Antibody substitutions against ribosomal protein uS17

The surface this antibody Fv covers on uS17, a small ribosomal subunit protein from Carboxydothermus hydrogenoformans, consists mostly of beta strands, with loops at the edges. It mixes isoleucine, valine and leucine side chains with charged glutamate, lysine and arginine. Every structure here, and every gain, loss or tie, is estimated by computation rather than measured.

Target sequence: MEKKKVQKIKIGRVVSDKMDKTVVVAVEELVSHPLYKKTIRRTKKFKAHDEHNACRTGDIVKIAETRPLSKEKRWRVVEIIERGKVLGEEENLETIEG

Starting design: VH: QVQLVQSGAEVKKPGASVKVSCKASGYTSTENTTHWVRQAPGQGLEWMGRIIWIWNVPKYAPRLQDRVTMTRDTSTSTVYMELSSLRSEDTAVYYCARLDYGVYDRVFVWGQGTTVTVSS VL: DVVMTQSPLSLPVTLGQPASISCKSSQSLDHQPYGIYLNWFQQRPGQSPRRLIYKVSNRDSGVPDRFSGSGSGTDFTLKISRVEAEDVGVYYCMQRSPDQDTFGQGTRLEIK

The predicted pose of the binder on its target:
Amino acid sequence: MEKKKVQKIKIGRVVSDKMDKTVVVAVEELVSHPLYKKTIRRTKKFKAHDEHNACRTGDIVKIAETRPLSKEKRWRVVEIIERGKVLGEEENLETIEG
Amino acid sequence: QVQLVQSGAEVKKPGASVKVSCKASGYTSTENTTHWVRQAPGQGLEWMGRIIWIWNVPKYAPRLQDRVTMTRDTSTSTVYMELSSLRSEDTAVYYCARLDYGVYDRVFVWGQGTTVTVSS
Amino acid sequence: DVVMTQSPLSLPVTLGQPASISCKSSQSLDHQPYGIYLNWFQQRPGQSPRRLIYKVSNRDSGVPDRFSGSGSGTDFTLKISRVEAEDVGVYYCMQRSPDQDTFGQGTRLEIK
């Protein structure tokens, strides 16, 4: 029998890349306001492992749930979806808000 | 499991705007990105841009960035693409395509396409 | 801009025979460290496209194992080990870069 383990996936923006192999990722949630079902935005921050030190502040990343790597680090970066800067138009990168 | 249903065909005059909707139904998640791709008659696929659902953050193809706007409505699970200042070369089938990251499987699903005809 | 060039543009194939489609990029697609974002799509006549392969070699759910992708750097290949009638259509490669996604011009596969 094969157990299908579901890894939680989140998409967020890197808000800090100052630590070795660790980034802070801001993840937005949309929740319904209980009274008028207004959609409101809630931000949570997660520490995620960046094995290659490849993420920069402003990047949009995909993080996956993993075994705890430390007390506070239970996520890892698995994909950089968008750089915070435009590549390809200039060889020197600039930050882009996505 | 996710299905994308697009709005119906449009006929427009040069200079007008068109807004195409793409509604998701079935199993859905907030961890998704919706792309817009168009295909002129007899031509290949052209990427127009994409929107990250949870952030409501678009990114547009540089050739179109001055004329295209992508938005979403969380209450109806719908993404919109609006193209302004239409020209005859904008005549095409417009597709939405959704990449869901959410649960274990990545799913890339396409809408049925919306024909937009721009003629005088 | 990253230009994706496919060859051949037209590919007549006898049923049951292998097929191979090339896709070359104008710049390296090495998106170190988290992989190369090169996808393959199929568009059957009169239908919407569907994804076959993502990140060079990963087959999407429901895609038959006769489809395989490979490549690195600037050179990528989609192979069909044994062409079936249902494989008729146009095949596109697509790359993702930070500024935009771009498609190849397409390869039309026909049964001869």
């Amino acid at each position: 029998m094969e157990k299908k383990k579901v890894q939680k996936i989140k998409i967020g923006r890197v808000v800090s890349d100052k630590m070795d192999k660790t980034v802070v990722v801001a993840v937005e949630e949309l929740v319904s306001h209980p009274l008028y079902k207004k959609t409101i935005r809630r931000t949570k921050k997660f520490k995620a492992h960046d094995e290659h030190n490849a993420c920069r502040t402003g990047d949009i990343v995909k993080i996956a749930e993993t075994r705890p790597l430390s007390k506070e680090k239970r996520w890892r970066v698995v994909e950089i979806i968008e750089r915070g800067k435009v590549l390809g138009e200039e060889e020197n990168l600039e930050t882009i808000e996505g | 499991q996710v299905q994308l249903v697009q709005s119906g065909a449009e006929v427009k005059k040069p200079g007008a705007s068109v807004k195409v909707s793409c509604k998701a139904s079935g199993y859905t998640s907030t961890e998704n990105t919706t792309h817009w791709v168009r295909q002129a008659p007899g031509q290949g696929l052209e990427w127009m841009g994409r929107i990250i659902w949870i952030w409501n953050v678009p990114k547009y193809a540089p050739r179109l960035q001055d004329r295209v706007t992508m938005t979403r409505d969380t209450s109806t699970s719908t993404v919109y693409m609006e193209l302004s200042s239409l020209r005859s070369e904008d005549t095409a089938v417009y597709y939405c395509a959704r990449l869901d990251y959410g649960v274990y499987d990545r799913v890339f699903v396409w809408g049925q396409g919306t024909t937009v005809t721009v003629s005088s | 801009d990253v230009v994706m060039t496919q060859s051949p543009l037209s590919l007549p194939v006898t049923l049951g025979q292998p097929a191979s489609i090339s896709c070359k990029s104008s710049q390296s697609l090495d998106h170190q460290p988290y992989g190369i974002y090169l996808n393959w799509f199929q568009q059957r006549p009169g239908q919407s496209p569907r994804r076959l392969i993502y990140k060079v070699s990963n087959r999407d759910s429901g895609v038959p194992d006769r489809f395989s992708g490979s490549g690195s750097g600037t050179d990528f290949t989609l192979k069909i080990s044994r062409v079936e009638a249902e494989d008729v259509g146009v095949y596109y490669c697509m790359q993702r870069s930070p500024d935009q996604d771009t498609f190849g011009q397409g390869t039309r596969l026909e049964i001869k």

HC and LC mark the binder's heavy and light chains, and numbering runs sequentially along each chain instead of following an antibody scheme. Each round modifies the current lead, initially the starting design, and is compared with it.

1. Does the HC V57->N + LC Y37->L variant lose affinity for the target? Prediction: No, affinity is about preserved. HC V57 in CDR-H2 only grazes target R13, whereas asparagine hydrogen-bonds to target E82. Leucine at LC 37 in CDR-L1 rests against target E79 as tyrosine does. The salt bridge from LC R96 to target E79 disappears, as does a like-charge approach between HC R106 and target K62, so gains and losses may cancel. Neither substitution is kept.

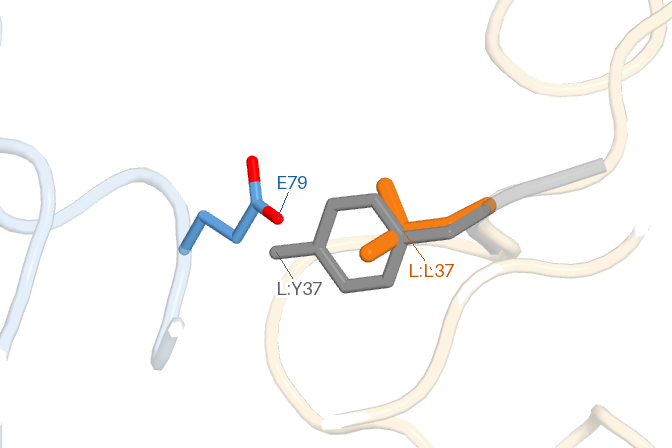
LC Y37->L beside target E79, with the old binder laid onto the new pose, the old side chain gray, the new one orange and target residues blue. Here and below, any dashes link polar atoms that lie close in one sampled model; the text follows the consensus of the predictions, so the two can differ.

2. Can you say whether LC Y34->K raises binding? Prediction: It doesn't; it lowers it. This CDR-L1 tyrosine hydrogen-bonds to target D50 and lies against target H52, V77, V78 and I80. The variant cannot be placed reliably, but a flexible, charged lysine is probably a poor replacement for a ring on this largely nonpolar patch. The current lead stands.

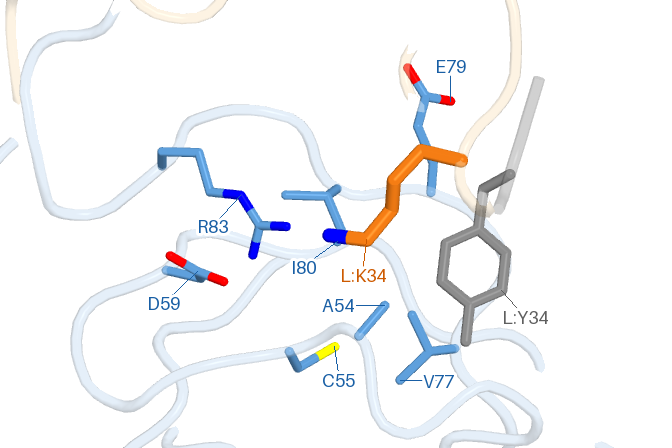
LC Y34->K laid onto the earlier pose, near target D59, V77, E79 and I80.

3. Does HC W55->N + LC R96->W weaken or strengthen association with the target? Prediction: It weakens it. In the current lead, HC W55 in CDR-H2 hydrogen-bonds to the backbone of target I11 and covers target G12, R13, A26 and E28. LC R96 in CDR-L3 forms a salt bridge with target E79. No dependable structure emerges for the variant. Losing either the nonpolar surface or the charge pair could be responsible, and both substitutions are dropped.

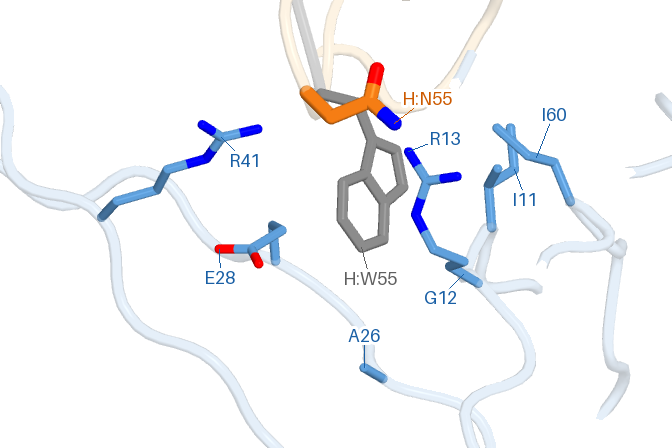
HC W55->N laid onto the earlier pose, near target I11, G12, R13 and E28.

4. Is the effect of LC Y34->V on affinity positive, negative or null? Prediction: Negative. Valine is nonpolar, but it cannot supply the hydrogen bond to target D50 and is probably too short to span the patch from target H52 to I80. Its actual contacts are uncertain, and tyrosine stays.

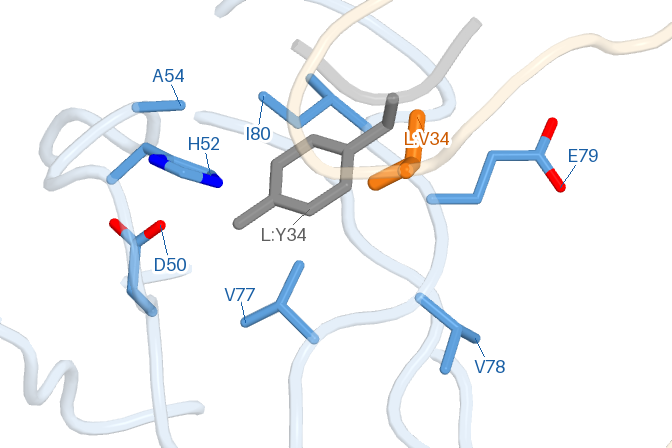
LC Y34->V with target D50, H52, V77, V78 and I80.

5. Is there any binding benefit from HC W55->E? Prediction: None; it is a liability. The variant has no trustworthy pose. Glutamate plausibly suffers from giving up the ring's nonpolar contact over target G12 and A26 while bringing negative charge near target E28. It is not kept.

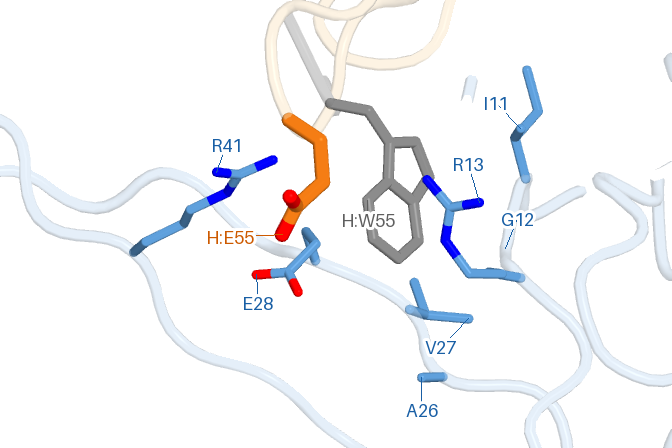
HC W55->E laid onto the earlier pose, near target G12, R13, A26 and E28.

6. Does HC I54->Y + LC Y34->W do anything to binding at all? Prediction: Yes, it weakens it. HC I54 in CDR-H2 sits against target E28, E29 and L30, while LC Y34 hydrogen-bonds to target D50. Both replacements are bulkier, and tryptophan lacks the hydroxyl. Crowding is possible, but with paired changes and no reliable structure, neither can be singled out. The current lead is unchanged.

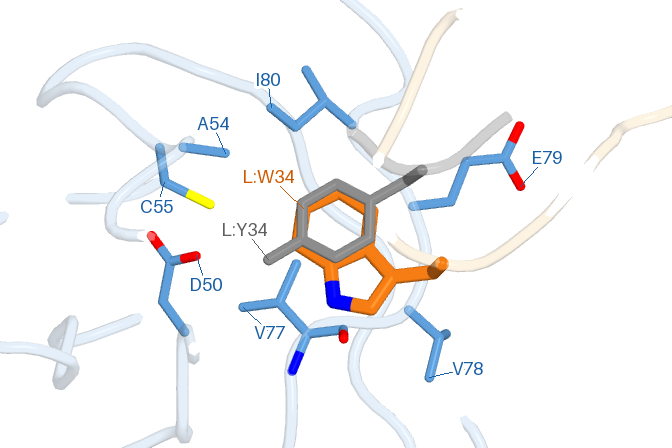
LC Y34->W with target D50, V77, V78 and I80.

7. Does the LC Y37->K + LC P98->N variant lose affinity? Prediction: No, affinity holds about level. Lysine retains contact with target E79, adds a salt bridge to it and hydrogen-bonds to the backbone of target I80. LC K55 also gains a hydrogen bond to the backbone of target V78. However, LC 98 in CDR-L3 goes from resting on target R83 to scarcely reaching it, and LC Y34 loses contact with target I80. The new polar bonds may merely offset the lost packing. Neither substitution is carried forward.

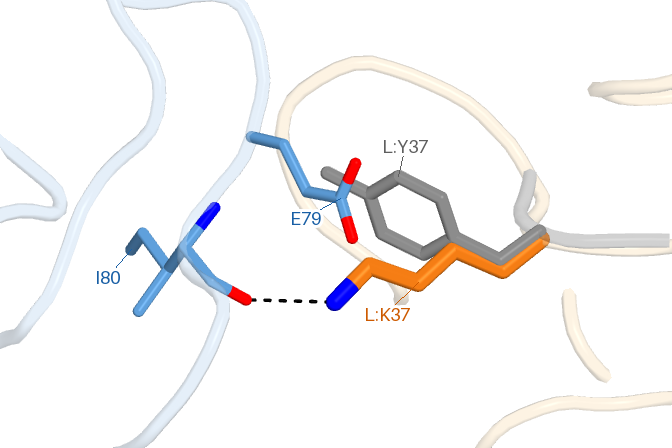
LC Y37->K beside target E79 and I80, with the old binder laid onto the new pose.

8. Does HC W55->D raise binding? Prediction: It doesn't; binding falls. The variant's placement is unresolved, but aspartate, like glutamate, replaces the ring beside target G12 and E28 with an acid. This suggests that the site prefers nonpolar contact to a charge that is costly to remove from water. The current lead stays.

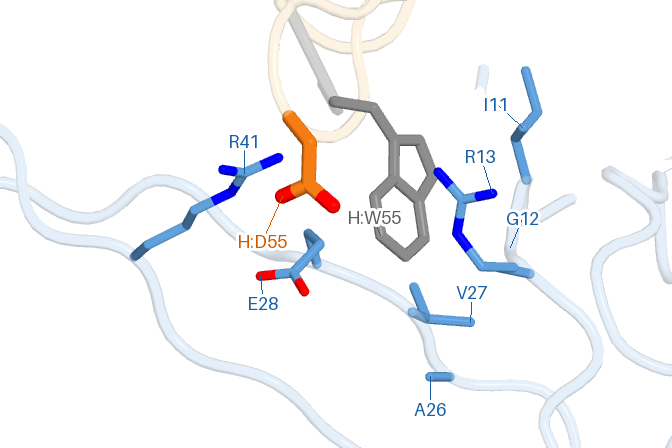
HC W55->D laid onto the earlier pose, near target G12, R13, A26 and E28.

9. Does LC D99->L weaken or strengthen the association? Prediction: It weakens it. This CDR-L3 aspartate has no consistent contact with the target, and the leucine variant yields no reliable complex, so the contacts do not explain the result. Aspartate is retained.

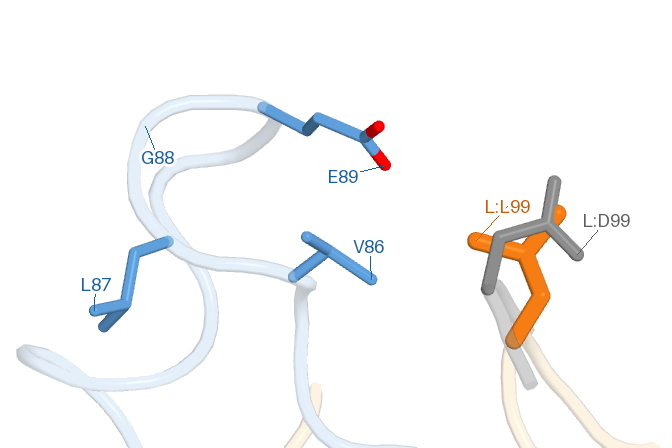
LC D99->L with target V86, L87, G88 and E89.

10. Is the effect of HC I54->N on affinity positive, negative or null? Prediction: Essentially null. Isoleucine's packing against target E28, E29 and L30 gives way to a hydrogen bond with the backbone of target E28, and HC V57 gains contact with target I60. The position seems to tolerate a small polar residue that finds a partner. Isoleucine stays.

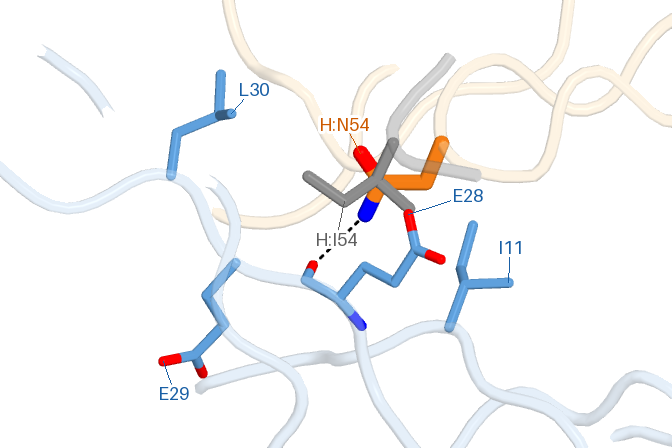
HC I54->N with target I11, E28, E29 and L30.

11. Is there any binding benefit from HC R106->D? Prediction: Yes, a large one. Arginine in CDR-H3 holds a positive charge close to target K62, whereas aspartate forms a salt bridge with that lysine. Turning repulsion into attraction probably accounts for the gain, even though the aspartate lies near the like charge of target E79. HC E31 also picks up contact with target I9. This variant becomes the current lead.

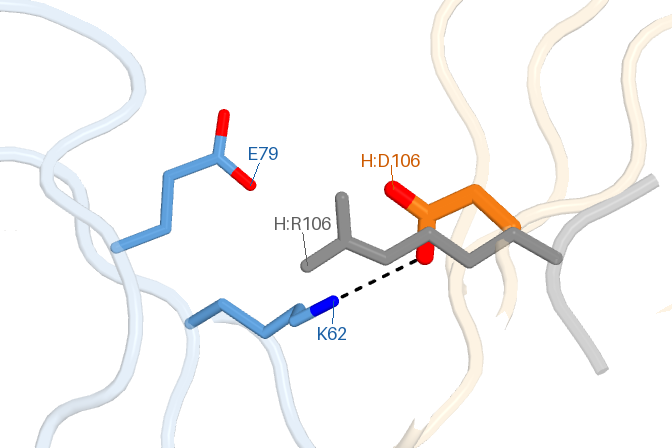
HC R106->D with target K62 and E79.

12. Does HC I52->T + HC Y101->S do anything to binding? Prediction: Yes, it weakens it greatly. HC I52 in CDR-H2 touches target I60, and HC Y101 in CDR-H3 spreads across target I9, I11, K62 and I81. Smaller polar residues would likely leave these isoleucines poorly covered, although the variant cannot be positioned with confidence and each substitution's share is unknown. Both are discarded.

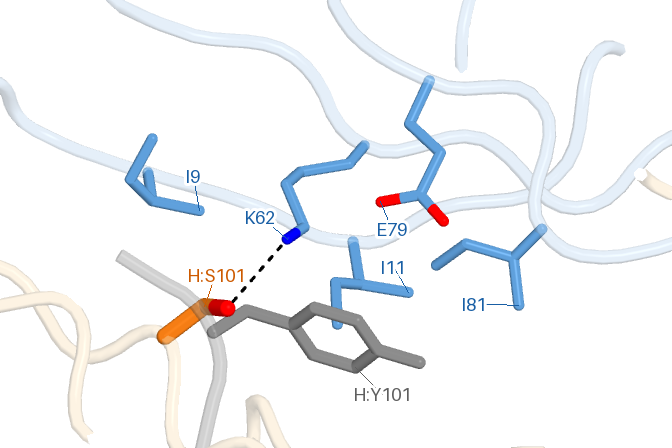
HC Y101->S with target I9, I11, K62 and I81.

13. Does the HC I52->V + HC V103->P variant lose affinity? Prediction: No, it gains affinity. Valine at HC 52 keeps contact with target I60 and adds target E82. In CDR-H3, HC 103 shifts from target Q7 and I9 to target V6 and Q7. HC W53 now meets target L30, while HC K59 loses a salt bridge to target E82. A smaller side chain might help CDR-H2 settle, or proline might stiffen CDR-H3; this round cannot separate the two. Both substitutions enter the current lead.

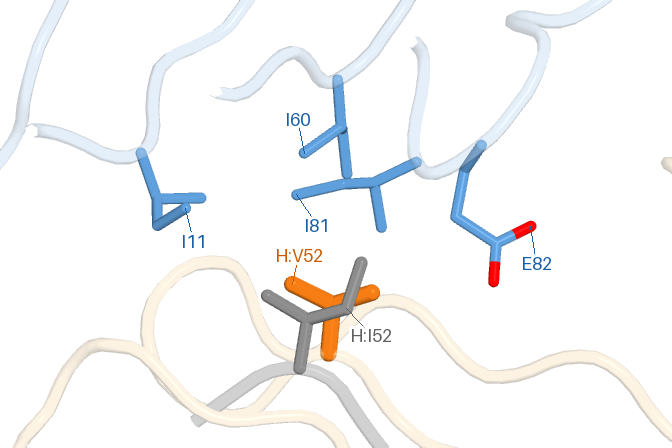
HC I52->V with target I11, I60, I81 and E82.

14. Can you say whether HC V52->I + HC P103->A raises binding? Prediction: It doesn't; it lowers it. Isoleucine touches target I60 and I81 instead of I60 and E82, and alanine keeps only target Q7. HC W53 loses target L30, HC Y104 loses target V6, and LC Q32 loses its hydrogen bond to the backbone of target I80. A new hydrogen bond from LC Y34 to the backbone of target E51 apparently does not compensate. The current lead stands.

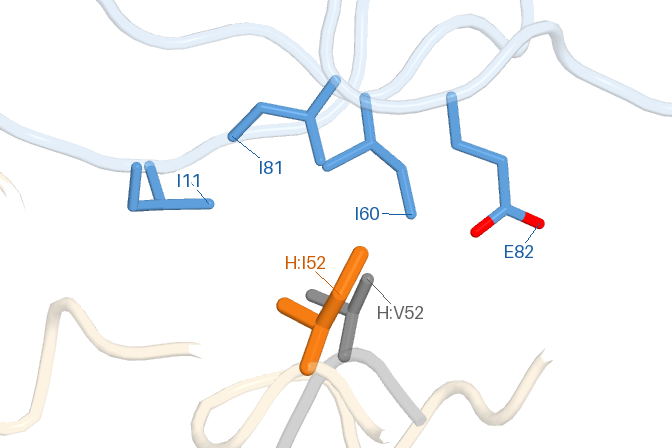
HC V52->I with target I11, I60, I81 and E82.

15. Does HC P103->V weaken or strengthen the association? Prediction: It does neither appreciably. Valine contacts target Q7 and I9 in place of V6 and Q7, and HC Y104 loses target V6. This variant differs from the round 11 design only by HC I52->V, so the tie points to HC V52 as the main source of the gain in round 13. Proline remains in the current lead.

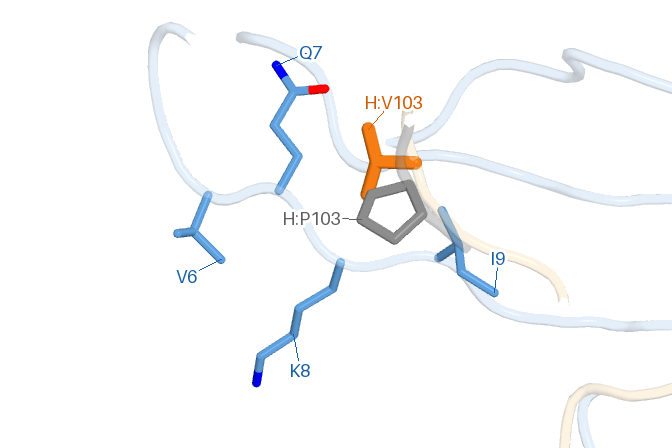
HC P103->V with target V6, Q7, K8 and I9.

16. Is the effect of HC W55->L on affinity positive, negative or null? Prediction: Positive. In the current lead, tryptophan lies against target G12, R13, A26, V27, E28 and I60, without its earlier backbone hydrogen bond. Leucine keeps target G12, E28 and I60, while HC V52 loses target E82 and HC Y104 loses target V6. These losses do not explain the gain. Considering the polar replacements tried on the starting design, nonpolar character may matter more here than size. Leucine is kept.

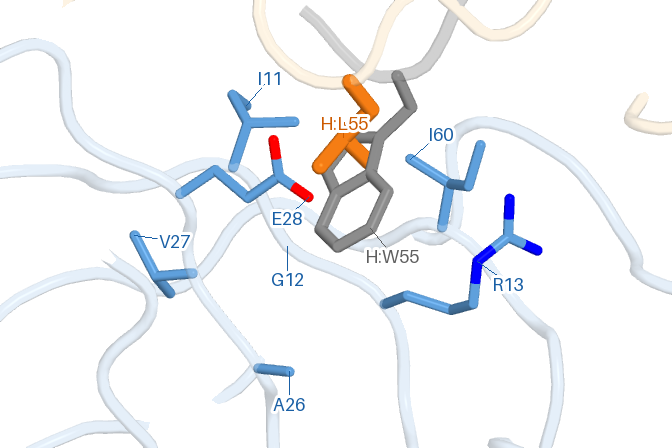
HC W55->L with target G12, R13, E28 and I60.

The best design overall comes from round 16 and is predicted to bind far better than the start. It carries HC I52->V + HC W55->L + HC V103->P + HC R106->D, with LC unchanged.

Final design: VH: QVQLVQSGAEVKKPGASVKVSCKASGYTSTENTTHWVRQAPGQGLEWMGRIVWILNVPKYAPRLQDRVTMTRDTSTSTVYMELSSLRSEDTAVYYCARLDYGPYDDVFVWGQGTTVTVSS VL: DVVMTQSPLSLPVTLGQPASISCKSSQSLDHQPYGIYLNWFQQRPGQSPRRLIYKVSNRDSGVPDRFSGSGSGTDFTLKISRVEAEDVGVYYCMQRSPDQDTFGQGTRLEIK

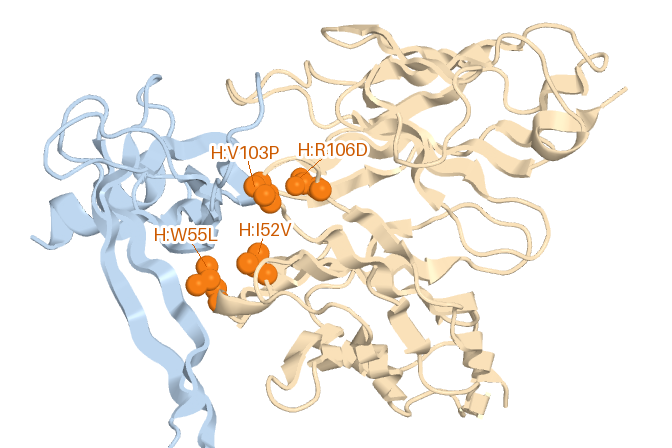
The whole final complex, with the target pale blue, the binder pale orange and side chains that differ from the start as orange spheres.

The predictions favor a binder that covers this target's nonpolar strand residues and complements the charges beside them. The clearest preference is for aspartate over arginine at HC 106, facing target K62. Around target I60, they favor compact nonpolar side chains: valine at HC 52 and leucine at HC 55. They also favor keeping tyrosine at LC 34, against target H52, V77, V78 and I80, and probably at HC 101, against target I11 and I81, though that position changes only in a pair. Salt bridges from HC R50 to target E82 and LC R96 to target E79 feature in the final model, but neither is tested alone.

HC 54 and HC 103 appear more tolerant, as does LC 37 in paired substitutions, and extra hydrogen bonds do not by themselves raise predicted affinity. The predictions argue against positive charge beside target K62, acids at HC 55, lysine or valine at LC 34, small polar residues at HC 52 and HC 101 together, and leucine at LC 99.